The target is an HPt domain-containing protein from Gammaproteobacteria: MTENNAAAFDKNAFNTLLGSDDASSLSPLFDRALESLTQFVNADNFDYSQLEFDAHKLKTTCTQLGVKRLANVFLSLEHAAAQGDAARCDALIRMLKSEFAQIQDSLRRHSELLMREAKPSS

The starting design is a 124-residue nanobody (VHH): EVQLVESGGGVVQPGGSLRLSCAASGFTFSSYEMEWVRQAPGKGPEWVSSIFDNGRIVLYADSVKGRFTISRDNSKNTLYLQMNSLRPEDTALYYCARGPPFTDSPGGGSESYSSQGTLVTVSS

Folding the sequences together gives this model.
């Protein structure tokens, strides 16, 4: 059985993309990417004039973090924003919040793991 | 050649139901988000619903939520819209469209398609 039935989050995607398994190099980048995604998804208001650009950037962020489902929703958001389809954008934003809530703990736990591996007690 | 062919439209009384179908060919159906869009007489296009490749993520315009159900059968390359509790304001030409591909490639020029549509008239 493959990992695609077990989780929506691919723990190894970030390491593979960056060509590194060095936790000291990975931890701050993963944490920054997760923070950017979290800030967007938890926002109360969205600047629709920036939404296409933001969706494009966060699509890439989600791919890097290994969360393909979210990356696909951001791709659709980018497309809807480019077309000026406000109703579809609103529905997609609501879906992003729901999908993120399902994986948020998994992403946070992985960020903490990388931070512990990056910080030897010296 | 990408083709999308709708069917299932007709005349129905308020409160009635219809099921629309969209037969797709000329592309890998399962790799694309699919959409229903409608255009009422004298108005611009209005997005109705979207469905992702595995059917897990479905989206609805607020005006149809709870009444319409989008679905797809990837083995038959067919998209569906079950419309219940129809209202006169649902009267429109309904057409399906191909959304962005999930296995995206660079170059970004992929085109959303719409078809000729199927007419739904909700009238007493």

The site is a largely helical surface of the target. Binder Trp47, Phe52, Ile57, Leu59 and Pro100 cover an area that includes target Val73, Leu75, Ala87, Ala91, Leu92 and Met95. Binder Glu33 and Glu35 form salt bridges with target Arg88, and binder Asp62 with target Arg94. Residues are numbered sequentially along each chain, not by an antibody scheme. All structures and outcomes are computed, and none has been checked by experiment.

## Candidate 1

Changing binder aspartate 104 to tyrosine makes predicted binding far weaker than in the start, which serves as the working design. The aspartate only grazes target Lys59 and Leu75, yet the variant cannot be placed reliably. Such marginal contacts do not explain the loss.

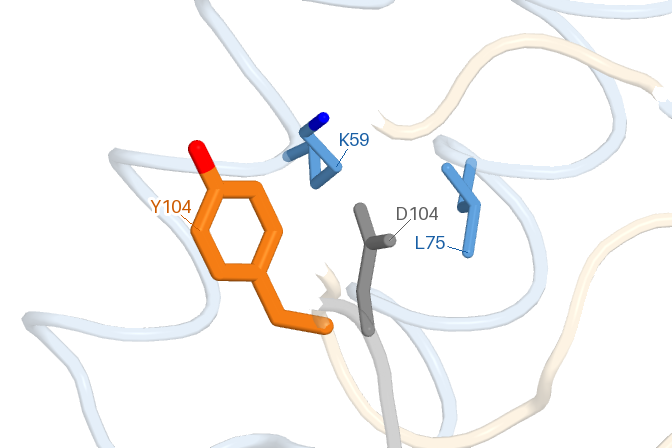
Aspartate 104 to tyrosine, overlaid on the earlier pose near target Lys59 and Leu75, with the old side chain gray, the new one orange and target residues blue. The close-ups each come from a single predicted structure, whose polar contacts are dashed; the discussion ignores those that don't recur across predictions.

## Candidate 2

The replacement of binder phenylalanine 52 to histidine ranks far worse. Phenylalanine rests against target Asn72 and Val73, whereas histidine yields no dependable pose. A smaller, polar ring may suit the valine poorly.

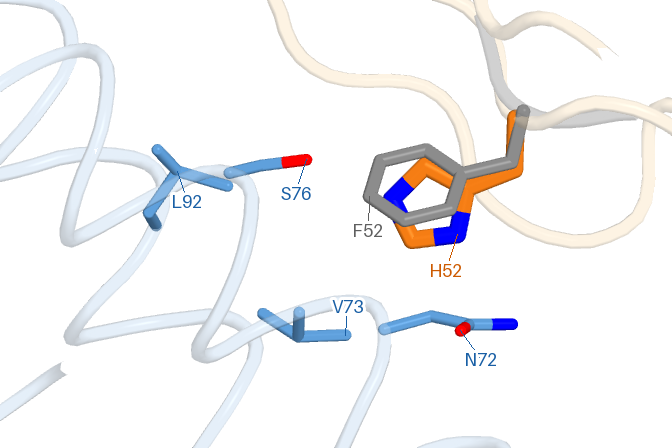
Phenylalanine 52 to histidine, overlaid on the earlier pose beside target Asn72, Val73, Ser76 and Leu92.

## Candidate 3

Binder leucine 59 to tryptophan sharply weakens predicted binding. Leucine fits against a hydrophobic patch of target Ala91, Leu92 and Met95. The variant's placement is uncertain, possibly because the indole is too bulky for that patch.

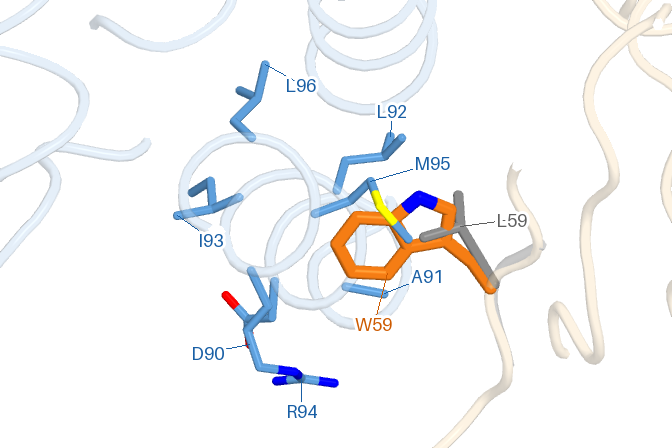
Leucine 59 to tryptophan, overlaid on the earlier pose near target Ala91, Leu92 and Met95.

## Candidate 4

With binder proline 100 changed to glycine, the candidate ranks much worse. Proline lies against target Leu75 and His79, and no reliable complex emerges with glycine. Losing the ring probably removes packing surface and loosens the binder's loop.

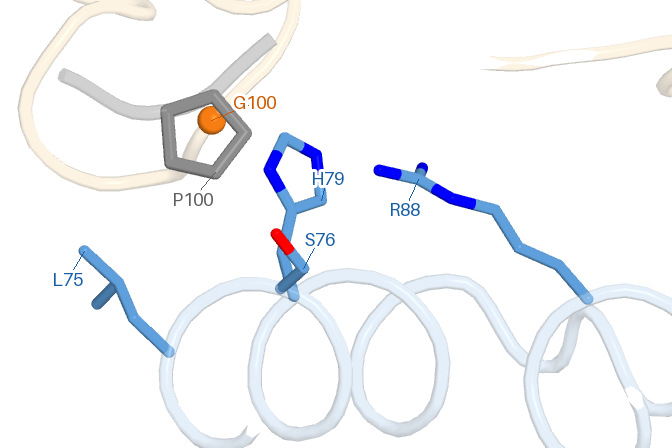
Proline 100 to glycine, with target Leu75, Ser76, His79 and Arg88.

## Candidate 5

Binder leucine 59 to phenylalanine gives much weaker predicted binding. The packing with target Ala91, Leu92 and Met95 gives way to an uncertain pose. Both side chains are hydrophobic, so size and shape seem to matter here.

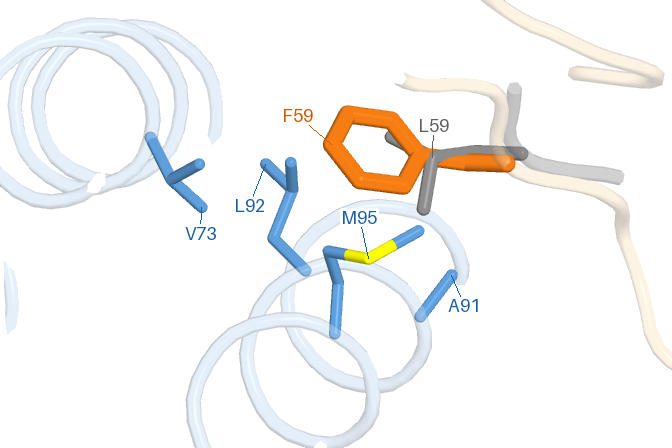
Leucine 59 to phenylalanine, with target Val73, Ala91, Leu92 and Met95.

## Candidate 6

Changing binder phenylalanine 52 to serine ranks far worse. The complex is no longer modelled with confidence, and serine is probably too small to cover target Asn72 and Val73 as the ring does.

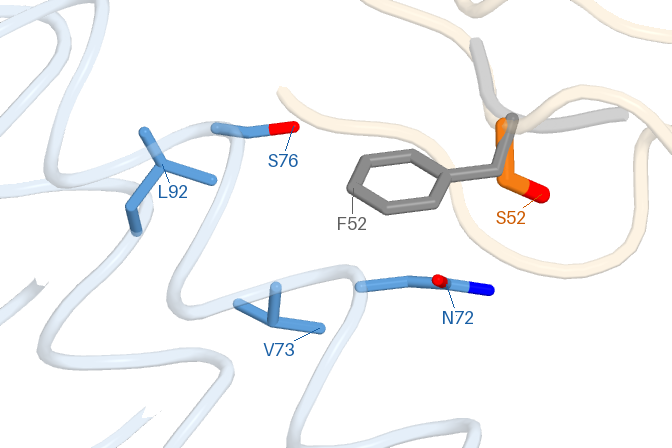
Phenylalanine 52 to serine, overlaid on the earlier pose beside target Asn72, Val73, Ser76 and Leu92.

## Candidate 7

Binder proline 100 to leucine leaves predicted binding far weaker. Leucine could in principle pack against target Leu75 and His79, but no trustworthy pose results. This suggests that proline's compact shape or backbone restraint matters beyond its nonpolar character.

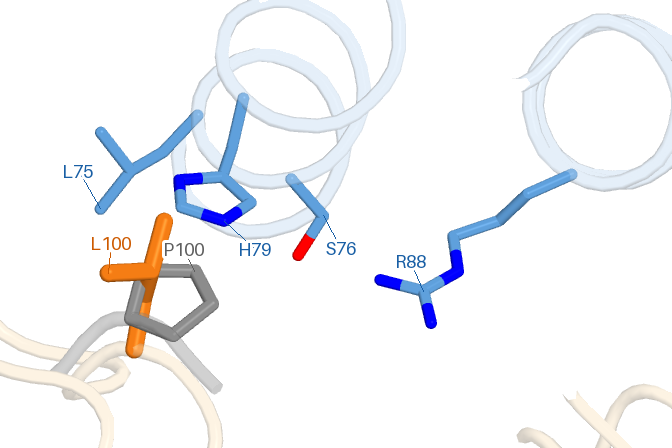
Proline 100 to leucine, with target Leu75, Ser76, His79 and Arg88.

## Candidate 8

Binder phenylalanine 102 to methionine ranks far better and becomes the working design. Both side chains lie against target Asn72. Elsewhere, binder Glu33 loses its salt bridge to target Arg88, and binder Arg56 loses its salt bridge to target Glu99 and hydrogen bond to target Gln102. The contacts do not account for the gain, although flexible methionine may settle more easily than a rigid ring.

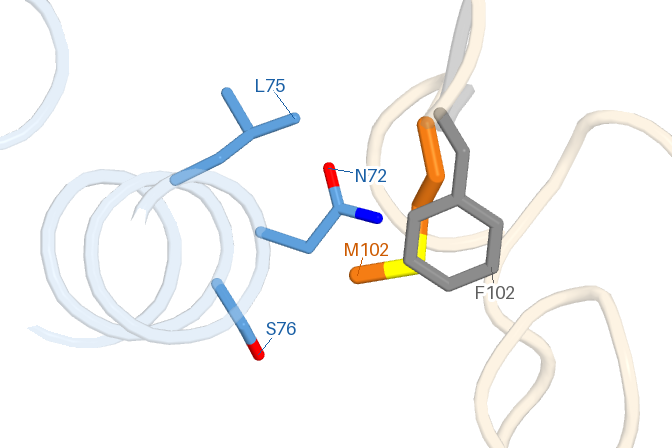
Phenylalanine 102 to methionine, with target Asn72, Leu75 and Ser76.

## Candidate 9

Binder proline 100 to leucine, now alongside Met102, ranks far worse than the new working design. Without proline against target Leu75 and His79, the pose is again unreliable, so Met102 does not make this replacement tolerable.

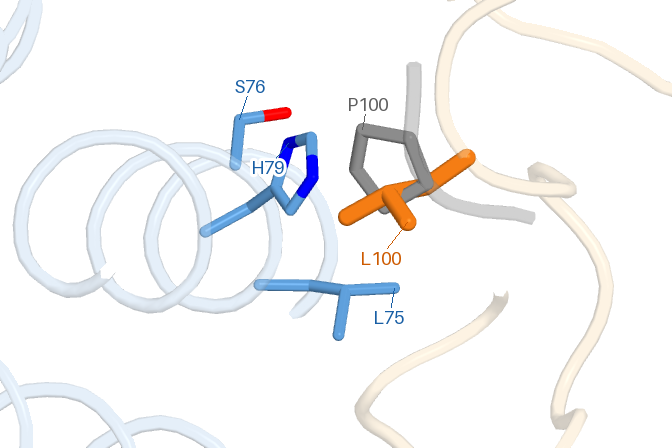
Proline 100 to leucine, with target Leu75, Ser76 and His79.

## Candidate 10

When binder glutamate 33 changes to glutamine, predicted binding is far weaker. Glutamate hydrogen-bonds to target Ser76, while the variant has no well-defined placement. Glutamine can also form hydrogen bonds, which points to a role for the negative charge.

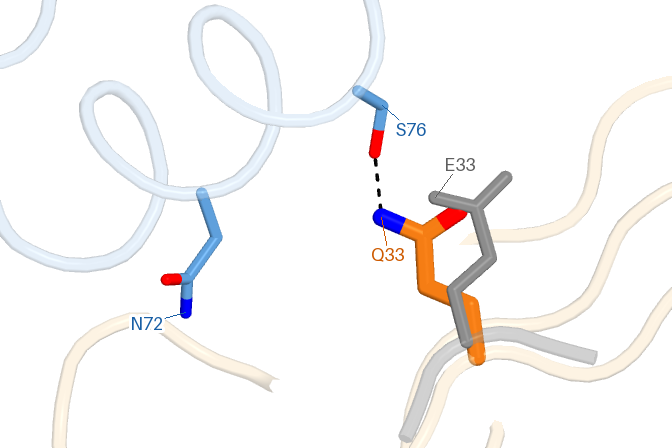
Glutamate 33 to glutamine, with target Asn72 and Ser76.

## Candidate 11

Binder phenylalanine 52 to histidine, this time with Met102 present, ranks worse. In the working design, phenylalanine touches target Asn72, Val73, Ser76 and Leu92. Histidine keeps the first two and hydrogen-bonds to Ser76, but loses Leu92. Binder Ile57 gains contact with target Val73, and binder Met102 with target Leu75. These additions apparently fail to make up for the phenyl ring's nonpolar packing.

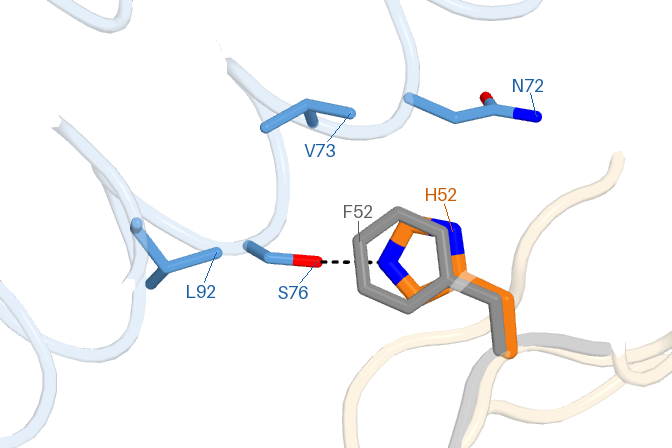
Phenylalanine 52 to histidine, with target Asn72, Val73, Ser76 and Leu92.

## Candidate 12

Binder arginine 56 to tyrosine gives stronger predicted binding and is carried forward. Arginine lies against target Arg69, bringing two positive charges together. Tyrosine preserves that packing and adds a hydrogen bond to target Asn72. Both the relief of repulsion and the new bond plausibly contribute.

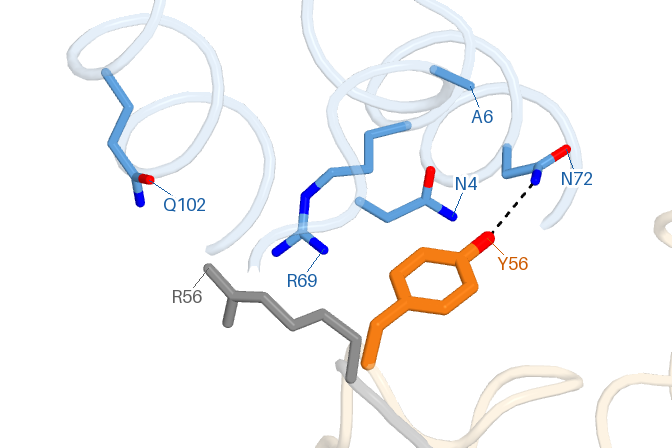
Arginine 56 to tyrosine, with target residues including Arg69, Asn72 and Gln102.

## Candidate 13

Changing binder tyrosine 56 to methionine weakens predicted binding. Methionine hardly reaches target Arg69 and loses the hydrogen bond to target Asn72. Tyrosine therefore seems to offer more than the absence of charge, and it stays.

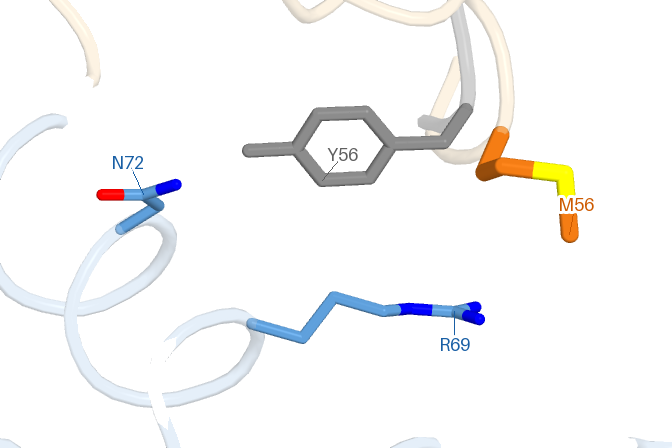
Tyrosine 56 to methionine, with target Arg69 and Asn72.

## Candidate 14

Binder methionine 102 to asparagine ranks worse. Methionine packs against target Asn72, whereas the shorter, polar asparagine only brushes that residue and target Leu75. Neighbouring binder Thr103 gains contact with target Ala71 and hydrogen bonds to Asn72, apparently without offsetting the lost packing.

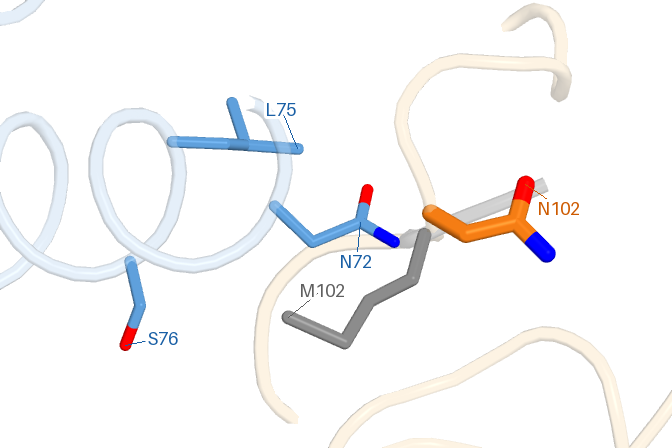
Methionine 102 to asparagine, with target Asn72, Leu75 and Ser76.

## Candidate 15

Binder phenylalanine 52 to tyrosine makes predicted binding much weaker. Phenylalanine sits against target Asn72, Val73 and Ser76, and adding just a hydroxyl leaves the pose in doubt. That group may lack room or a polar partner.

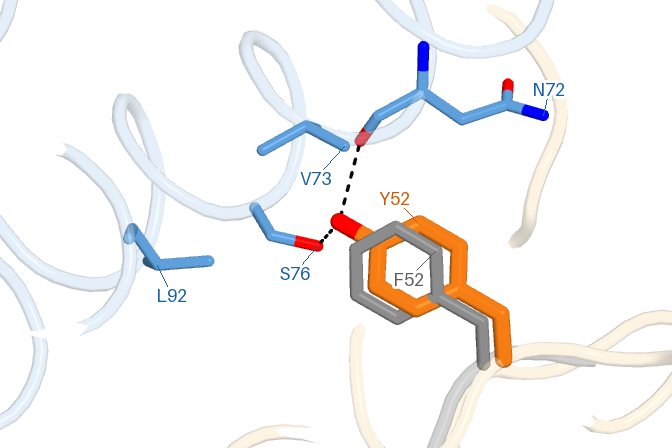
Phenylalanine 52 to tyrosine, with target Asn72, Val73, Ser76 and Leu92.

## Candidate 16

Binder glutamate 35 to leucine ranks better and joins the working design. A salt bridge with target Arg88 is exchanged for packing against the same residue. Leucine may suit the arginine's aliphatic stem while avoiding the cost of burying a charge near binder Glu33.

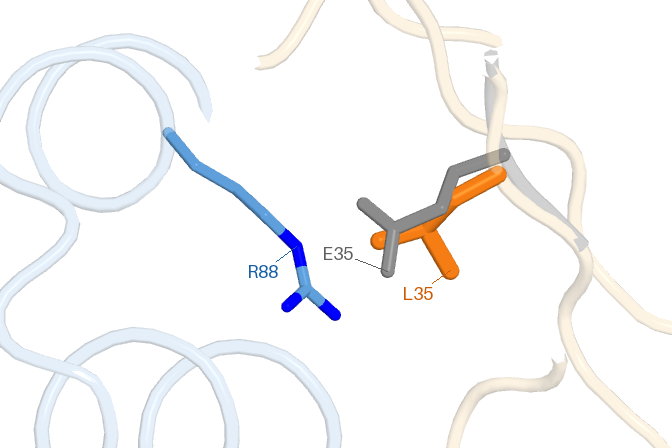
Glutamate 35 to leucine, with target Arg88.

## Candidate 17

With binder leucine 59 changed to arginine, predicted binding is far weaker. No credible pose is found, probably because a long, charged side chain is ill suited to the nonpolar patch of target Ala91, Leu92 and Met95 that leucine covers.

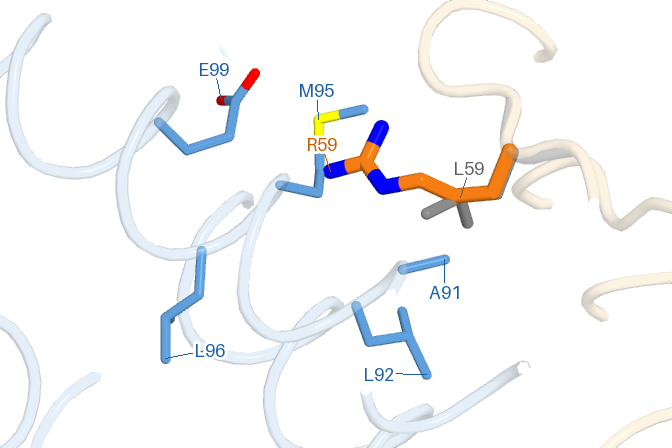
Leucine 59 to arginine, overlaid on the earlier pose near target Ala91, Leu92 and Met95.

## Final design and site preferences

The best design combines phenylalanine 102 to methionine, arginine 56 to tyrosine and glutamate 35 to leucine. It ranks far better than the start, and its interface is predicted with confidence.

Its sequence is: EVQLVESGGGVVQPGGSLRLSCAASGFTFSSYEMLWVRQAPGKGPEWVSSIFDNGYIVLYADSVKGRFTISRDNSKNTLYLQMNSLRPEDTALYYCARGPPMTDSPGGGSESYSSQGTLVTVSS

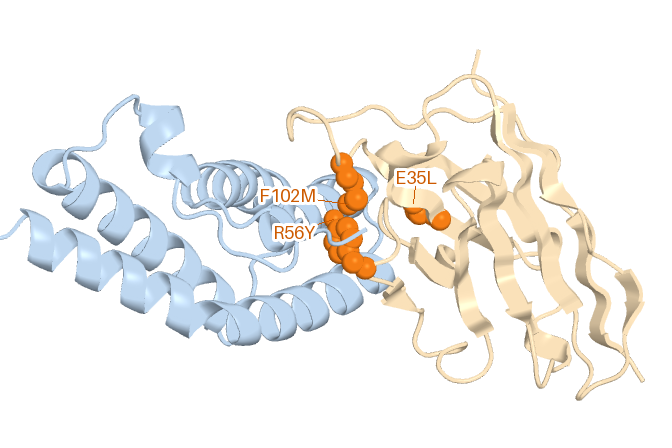
The whole final complex, with the target pale blue, the binder pale orange and side chains that differ from the start as orange spheres.

The predictions favor a closely fitted nonpolar core: binder Phe52 against target Asn72, Val73 and Ser76, binder Leu59 against target Ala91, Leu92 and Met95, and binder Pro100 against target Leu75 and His79. Binder Trp47 and Ile57 add packing and Asp62 a salt bridge, but these positions are not varied.

Around this core, the predictions favor a flexible, nonpolar methionine at binder position 102, and at 56 a neutral aromatic that can lie against target Arg69 and hydrogen-bond to target Asn72. They prefer leucine at binder position 35 beside target Arg88, and an acid at 33, which in the final design hydrogen-bonds to target Ser76 and again pairs with Arg88.

On the binder, they argue against large rings or arginine at 59, smaller or more polar residues at 52, glycine or leucine at 100, a neutral amide at 33 or 102, tyrosine at 104, and a positive charge at 56 facing target Arg69.